# Redesigning a minibinder against a BON domain protein, one mutant at a time

The target is a BON domain protein from Novipirellula.

Target sequence: MNENTIEQRLIKTLVRFGFPHLQVAVDSQGVAELIGSVATSDDRAFVASIASTTPGVTSVKNQLRVAKP

Starting binder sequence: SEEIEEIIDEIVEISMEIISEYDGDNEERRRERIRAFLEAKAEIYEEIGEELGLEEEEFLKILRKLLLKDARKLANNFIEEILKEKEEEEEEEQ

This is the structural model for those sequences.
């Protein structure tokens, strides 16, 4: 499974869970970079969990910010 | 399918027991998210198991192990954010 397939699967899952606006990239070593804003700290934990448990992802570079109300 | 749902139900409750020791808020929302998360992972693992030609009984044993592993990562991430949020609140109250 190459990084394009891993990246597309991760994007699809994030869109499914209500995060279509995040910038997502998976490199050839399986490092997933997440950039953008989420509404709550629960959201940040959840998105990171989606990425880190995606088959083919070896590590997560979490650049997400929590947008205070 | 029924067996997979039972595995998921069990792991959801285990995960919620762990998280709720740190924070009992958002219980219903977290439970729904954890269930949906595990359902999505089970779909992926089912595809892989079919590609590998695993027998159903063997697949279910592996699935339980994989979903527990994924659920532990998810629970740990929730706990980390809970603790970080409490730390930030303490700084603001000083």

Every structure here is a computed model, and whether a swap helps, hurts or leaves binding alone is likewise a computational judgment, not a measurement.

1. The first mutant carries two swaps on helix 2 of the binder, A36L and I44V. In the parent sequence, Ala36 sits against the target's Phe17, while Ile44 only grazes the target's Arg9. Do we gain by making one side chain larger and the other smaller? Predicted binding is reduced, so the parent sequence stays. Leu36 still lies against Phe17, and Val44 has no lasting contact with the target. Perhaps there is little room for extra bulk at position 36, but the contacts alone don't show it.

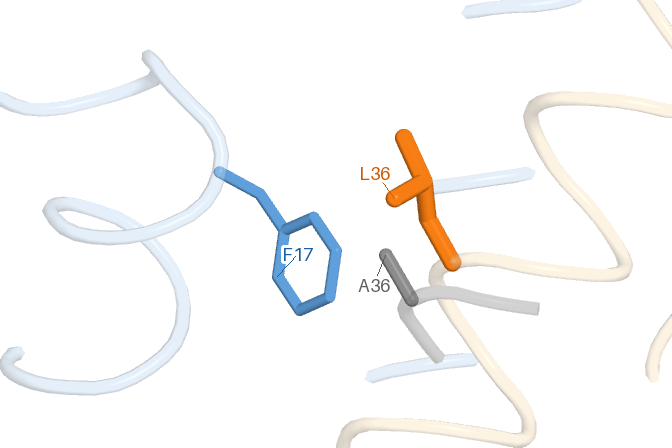
Close-up of A36L beside the target's Phe17, with the old side chain in gray, the new one in orange and the target residue in blue. Throughout, dashed lines are the polar contacts of just the one model drawn; a bond that most other predictions lack is treated as absent in the text.

2. We return to position 36 with a small polar residue. The swaps are A36S and E46R, both on helix 2. Ala36 packs against the target's Phe17; Glu46 touches nothing on the target. Predicted binding is unchanged, and the parent sequence is kept. Ser36 has only a marginal contact with Phe17, and Arg46 is as idle as Glu46 was. Ser is close to Ala in size, which may be why the change is tolerated.

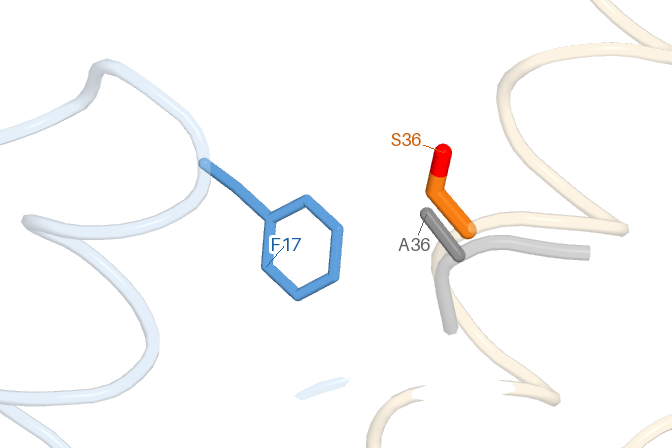
Close-up of A36S beside the target's Phe17.

3. Now we pair Y45F on helix 2 with N77E on helix 3. The binder's Tyr45 has no steady contact with the target. Asn77 rests on the target's Ala45 and hydrogen-bonds to its Ser49. Predicted binding is unchanged, and neither swap is carried forward. Phe45 remains without a contact. Glu77 reaches Ala45, Ala48 and Ser49, but the hydrogen bond is gone. The likely reading is that wider contact and the lost hydrogen bond roughly cancel.

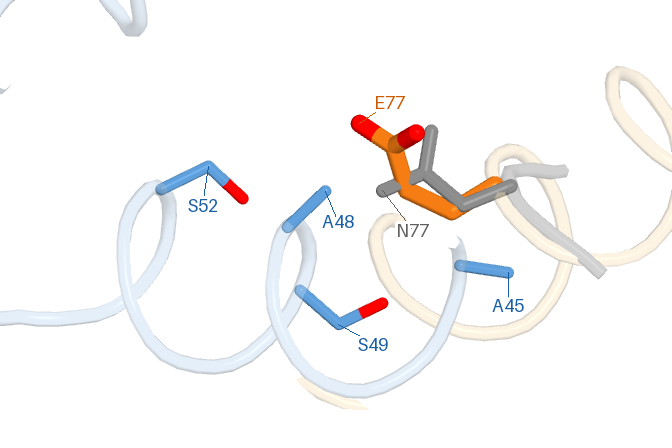
Close-up of N77E near the target's Ala45, Ala48, Ser49 and Ser52.

4. This mutant places two tyrosines, F37Y on helix 2 and N77Y on helix 3. Phe37 packs on the target's Phe46, Ile50 and Thr53; Asn77 has the contacts we have just seen. Predicted binding is unchanged, so the parent sequence stands. Tyr37 keeps its predecessor's contacts, adds Phe17 and hydrogen-bonds to Thr53. Tyr77 spreads over Ala45, Ala48, Ser49 and Ser52. Meanwhile the binder's Lys41 loses its side-chain contacts with Thr53, which may offset the gains.

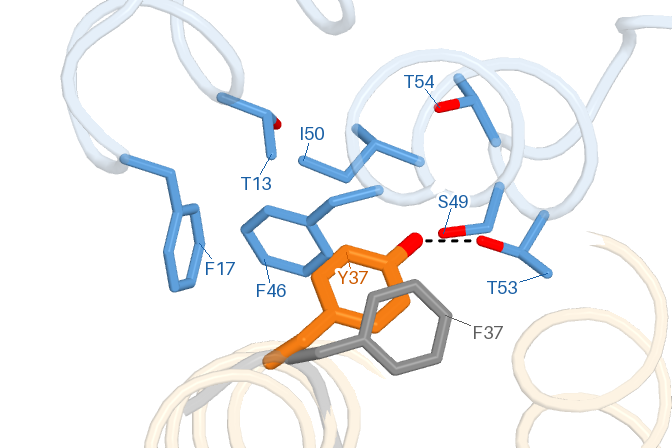
Close-up of F37Y among target residues including Phe17, Phe46, Ile50 and Thr53.

5. Next come A40V on helix 2 and E90A on helix 3. Ala40 packs on the target's Phe17, and Glu90 lies away from the interface. Does a slightly larger hydrophobic residue at position 40 pay off? Predicted binding is unchanged, and Ala40 stays in the parent sequence. Val40 touches both Arg16 and Phe17, while Ala90 touches nothing. The added contact is real in the model, but it seems too modest to matter in this background.

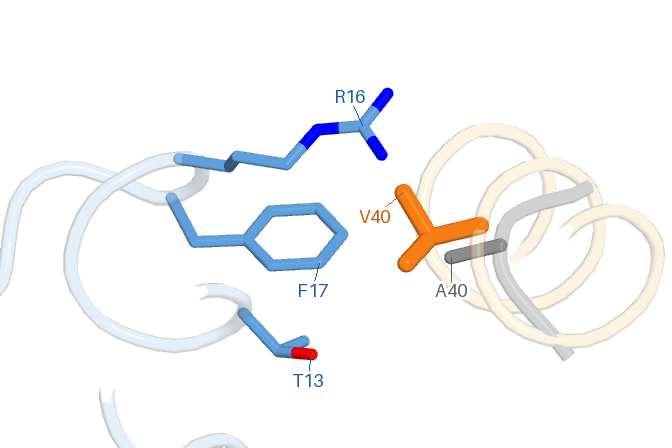
Close-up of A40V near the target's Thr13, Arg16 and Phe17.

6. We turn to charge, with R33H on helix 2 and K73Q on helix 3. Arg33 forms a salt bridge with the target's Asp43 and packs on its Phe46. Lys73 lies against Thr53. Predicted binding is reduced, and both swaps are dropped. His33 still packs on Phe46 but no longer pairs with Asp43. Gln73 keeps Thr53 and gains a hydrogen bond to Ser52. The lost salt bridge is the likelier cause, since His is often uncharged at neutral pH, though the two swaps are not separated.

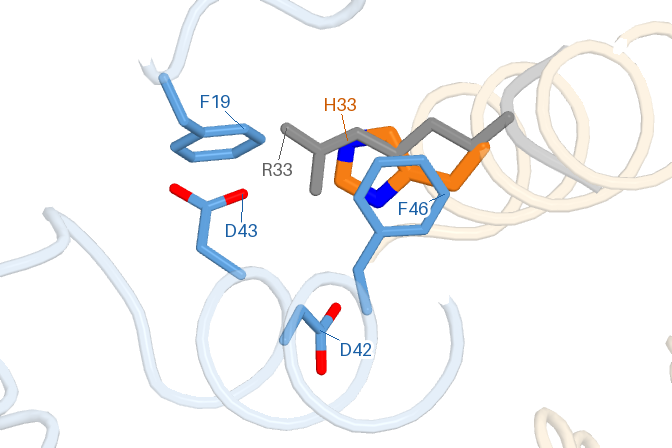
Close-up of R33H near the target's Phe19, Asp42, Asp43 and Phe46.

7. Here two leucines go in together, F37L on helix 2 and N77L on helix 3. Phe37 covers the target's Phe46, Ile50 and Thr53; Asn77 packs on Ala45 and hydrogen-bonds to Ser49. Predicted binding is greatly improved, and both swaps enter the parent sequence. Curiously, Leu37 touches only Ile50, fewer residues than Phe37 did. Leu77 covers Ala45, Ala48 and Ser49. A gain this large is not explained by the contact list, and this mutant can't say which leucine earns it.

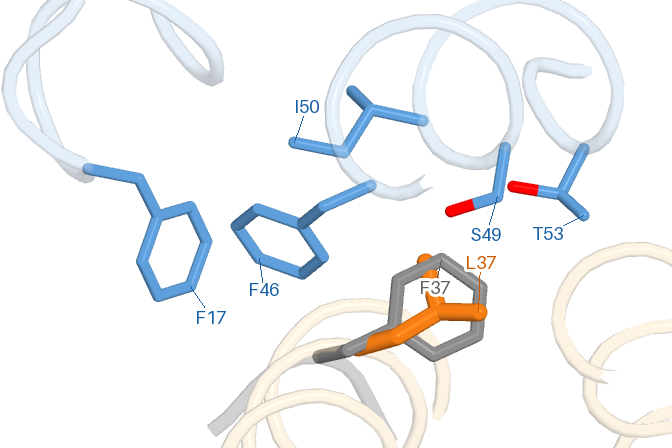
Close-up of F37L near the target's Phe17, Phe46, Ser49, Ile50 and Thr53.

8. With that new parent sequence, we remove two charges from helix 2 through R30N and E43N. Arg30 makes a salt bridge with the target's Asp42, and Glu43 makes one with its Arg16. Predicted binding is greatly reduced, so Arg30 and Glu43 remain. The model no longer settles on a trustworthy placement of the binder, so there are no new contacts to interpret. Asn is neutral and cannot replace either salt bridge, which probably contributes, but the two losses come as a pair.

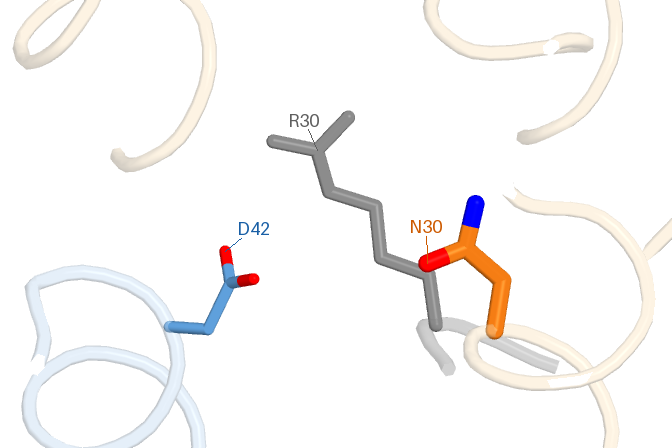
Close-up of R30N near the target's Asp42.

9. We test position 30 again, this time with an aromatic residue. The swaps are R30Y on helix 2 and E85D on helix 3. Arg30 pairs with the target's Asp42, and Glu85 hydrogen-bonds to Ser41. Predicted binding is greatly reduced, and the parent sequence holds. Tyr30 scarcely meets Asp42, and the shorter Asp85 scarcely meets Ser41. The binder's neighboring Arg29 picks up a salt bridge with Asp42, apparently not enough to compensate. Tyr brings no positive charge to an acidic patch, a plausible part of the loss.

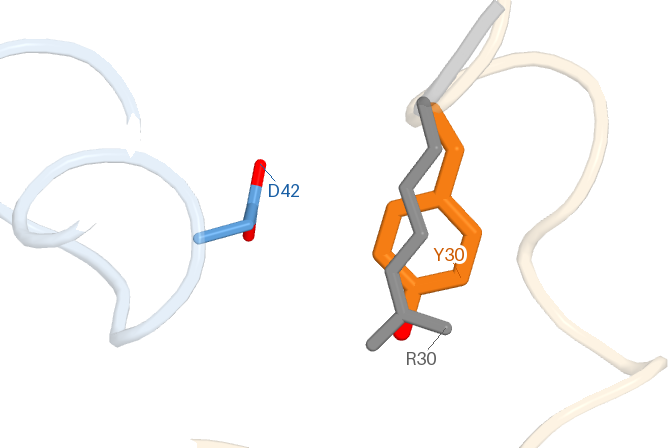
Close-up of R30Y near the target's Asp42.

10. Both swaps now fall on helix 3, D70T and F78I. Asp70 packs on the target's Thr53, and Phe78 packs on Asp42 and Ala45. Predicted binding is greatly reduced, and neither swap is kept. Thr70 holds on to Thr53, but Ile78 makes only faint contact with Asp42 and Ala45. Ile is hydrophobic like Phe, yet smaller and not aromatic, so lost coverage at position 78 is a reasonable suspect.

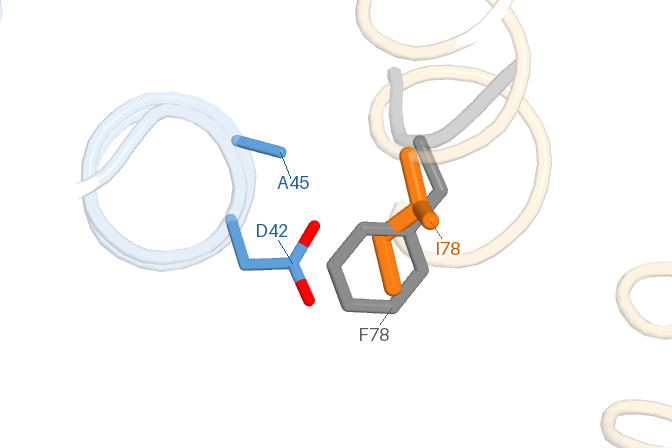
Close-up of F78I near the target's Asp42 and Ala45.

11. This mutant combines K41L on helix 2 with L77N on helix 3, which restores the starting residue at position 77. Lys41 packs on the target's Thr53 and hydrogen-bonds to both its side chain and its backbone. Leu77 packs on Ala45, Ala48 and Ser49. Predicted binding is improved, and both swaps join the parent sequence. Leu41 keeps its packing on Thr53 without the hydrogen bonds. Asn77 packs on Ala48 and hydrogen-bonds to Ser49 and Ser52. Asn may suit those polar serines better than Leu, but the credit remains shared.

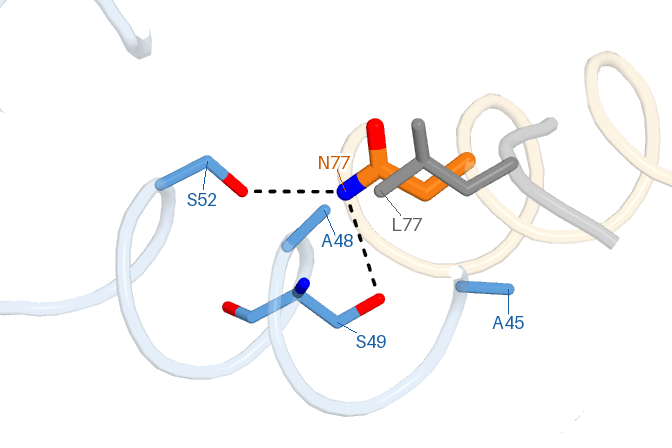
Close-up of L77N near the target's Ala45, Ala48, Ser49 and Ser52.

12. We now try L37M on helix 2 with F78R on helix 3. Leu37 currently packs on the target's Phe46, Ser49 and Ile50, and Phe78 on Asp42, Ala45 and Phe46. Predicted binding is greatly reduced, so Leu37 and Phe78 stay. Met37 keeps only Phe46. Arg78 gains a salt bridge with Asp42 but gives up Ala45 and Phe46, while the binder's Arg29 and Arg30 lose their own salt bridges. One more positive charge probably competes for the same acidic residues instead of adding to the grip.

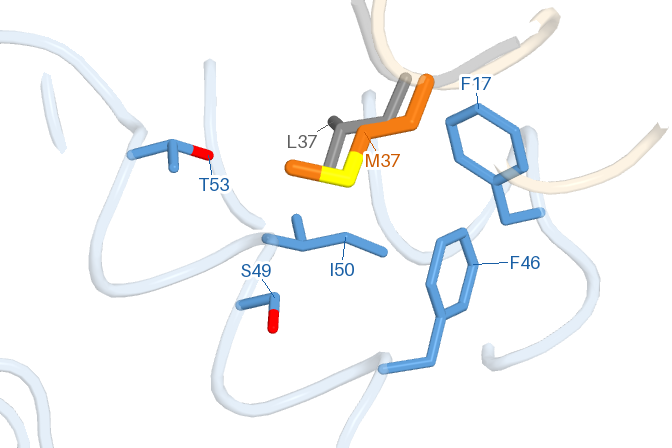
Close-up of L37M near the target's Phe17, Phe46, Ser49, Ile50 and Thr53.

13. A40V returns on helix 2, now joined by L74I on helix 3. In this parent sequence, Ala40 only brushes the target's Arg16 and Phe17, and Leu74 only brushes Ser49. Predicted binding is improved, and both swaps are carried forward. Val40 packs on Arg16 and Phe17; Ile74 packs on Ser49 and Thr53. Firmer hydrophobic contact at both positions fits the gain, though we can't divide it between them.

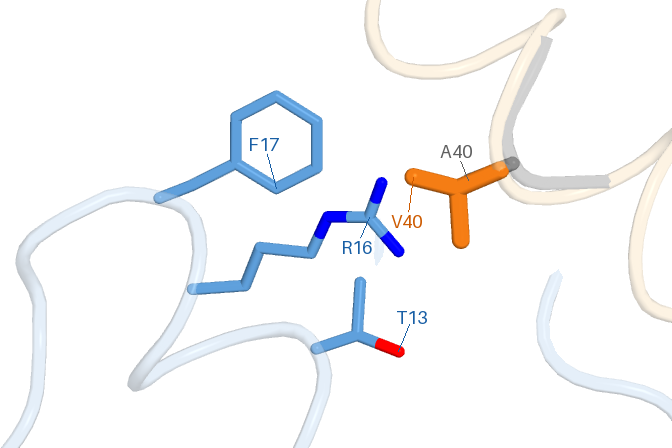
Close-up of A40V near the target's Thr13, Arg16 and Phe17.

14. What if the aromatic residue goes back in at position 37? The helix 2 swaps are L37F and R33K. Leu37 now packs on the target's Phe17, Phe46, Ser49 and Ile50; Arg33 bridges to Asp43 and packs on Phe46. Predicted binding is greatly reduced, and the parent sequence is unchanged. Lys33 keeps both of Arg33's contacts. Phe37 touches Thr13, Phe17, Phe46, Ile50 and Thr53, more residues than Leu37. Phe may be too bulky here, but the contacts don't prove it.

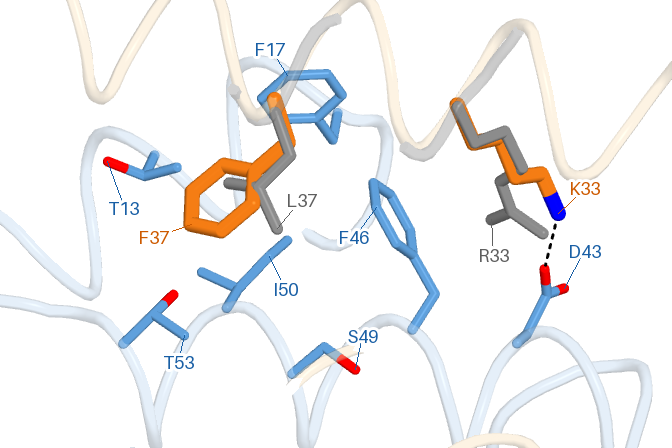
Close-up of L37F and R33K near target residues including Phe17, Asp43, Phe46 and Ile50.

15. L37N and V40Y, both on helix 2, change two hydrophobic neighbors at once. Leu37 has the four contacts just listed, and Val40 packs on the target's Arg16 and Phe17. Predicted binding is greatly reduced, and both swaps are discarded. Asn37 retains only Ile50. Tyr40 packs on Thr13 and Phe17 and hydrogen-bonds to Thr13, but leaves Arg16. A polar Asn is a poor match for Phe17 and Phe46, which likely accounts for some of the damage.

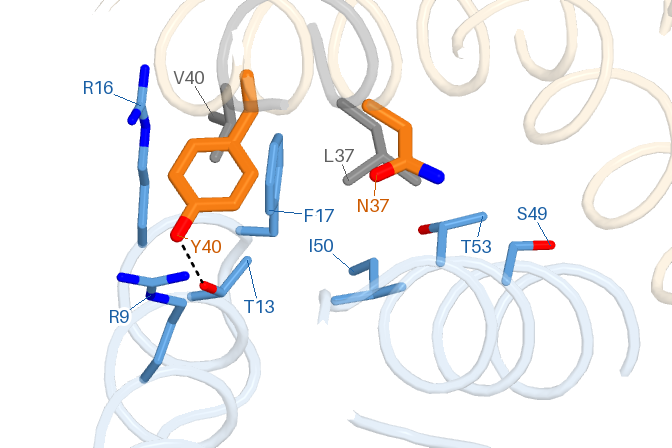
Close-up of L37N and V40Y near target residues including Thr13, Arg16, Phe17 and Ile50.

16. Finally, L37Q on helix 2 meets F78L on helix 3. Leu37 packs on the target's Phe17, Phe46, Ser49 and Ile50; Phe78 packs on Asp42, Ala45 and Phe46. Predicted binding is reduced, and the parent sequence stays. Gln37 hydrogen-bonds to Ser49 and Thr53 but loses Phe17. Leu78 loses Phe46. New hydrogen bonds apparently don't repay the lost hydrophobic contact.

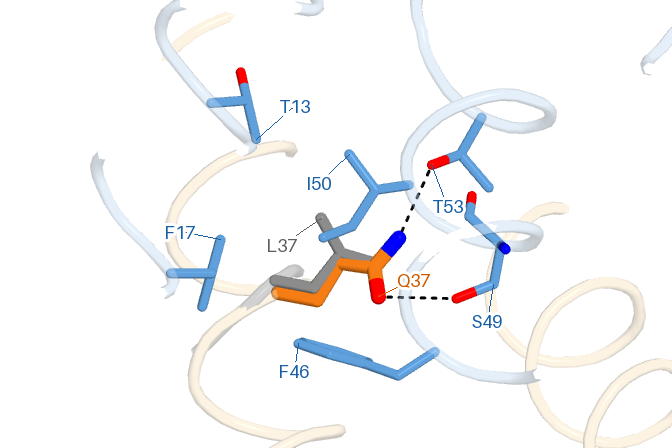
Close-up of L37Q near target residues including Phe17, Phe46, Ser49, Ile50 and Thr53.

The best design overall is therefore the mutant from paragraph 13. It differs from the start by F37L, A40V, K41L and L74I, with Asn77 back in place, and its predicted binding is greatly improved over the start.

Final binder sequence: SEEIEEIIDEIVEISMEIISEYDGDNEERRRERIRALLEVLAEIYEEIGEELGLEEEEFLKILRKLLLKDARKIANNFIEEILKEKEEEEEEEQ

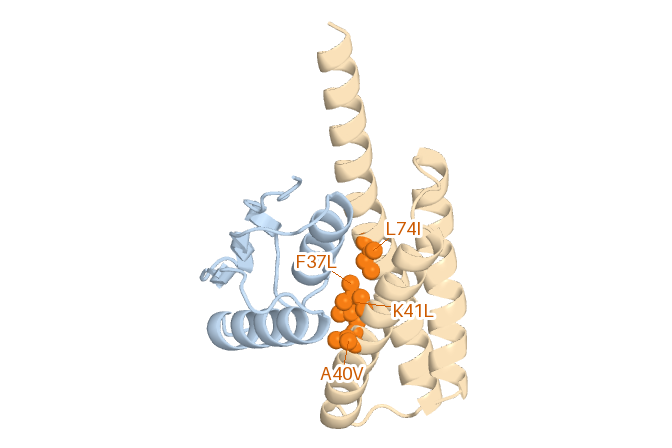
The whole final complex, with the target in pale blue, the binder in pale orange and the side chains that differ from the start as orange spheres.

So what does this target want from a binder? The predictions favor a hydrophobic center with charged residues around it. At the center is position 37, where Leu is preferred: Phe, Met, Asn and Gln all accompany reduced binding when they replace it, though always alongside another swap. Position 78 favors Phe, since Ile, Arg and Leu each coincide with a loss, again in pairs. Val40, Leu41 and Ile74 complete the hydrophobic surface, but their separate contributions are unresolved. Position 36 seems to prefer a small residue.

Around that center, the target's Asp42 and Asp43 favor Arg at binder positions 30 and 33, and its Arg16 favors Glu43. Replacing Arg30 looks especially costly, though never tested alone. Position 77 is more forgiving, and Asn serves well in the final design.

The predictions advise against polar residues at position 37, against giving up the aromatic ring at 78, and against neutral residues where salt bridges form. They also warn against counting contacts: Phe37 touches more of the target than Leu37 and still fares worse in its mutant.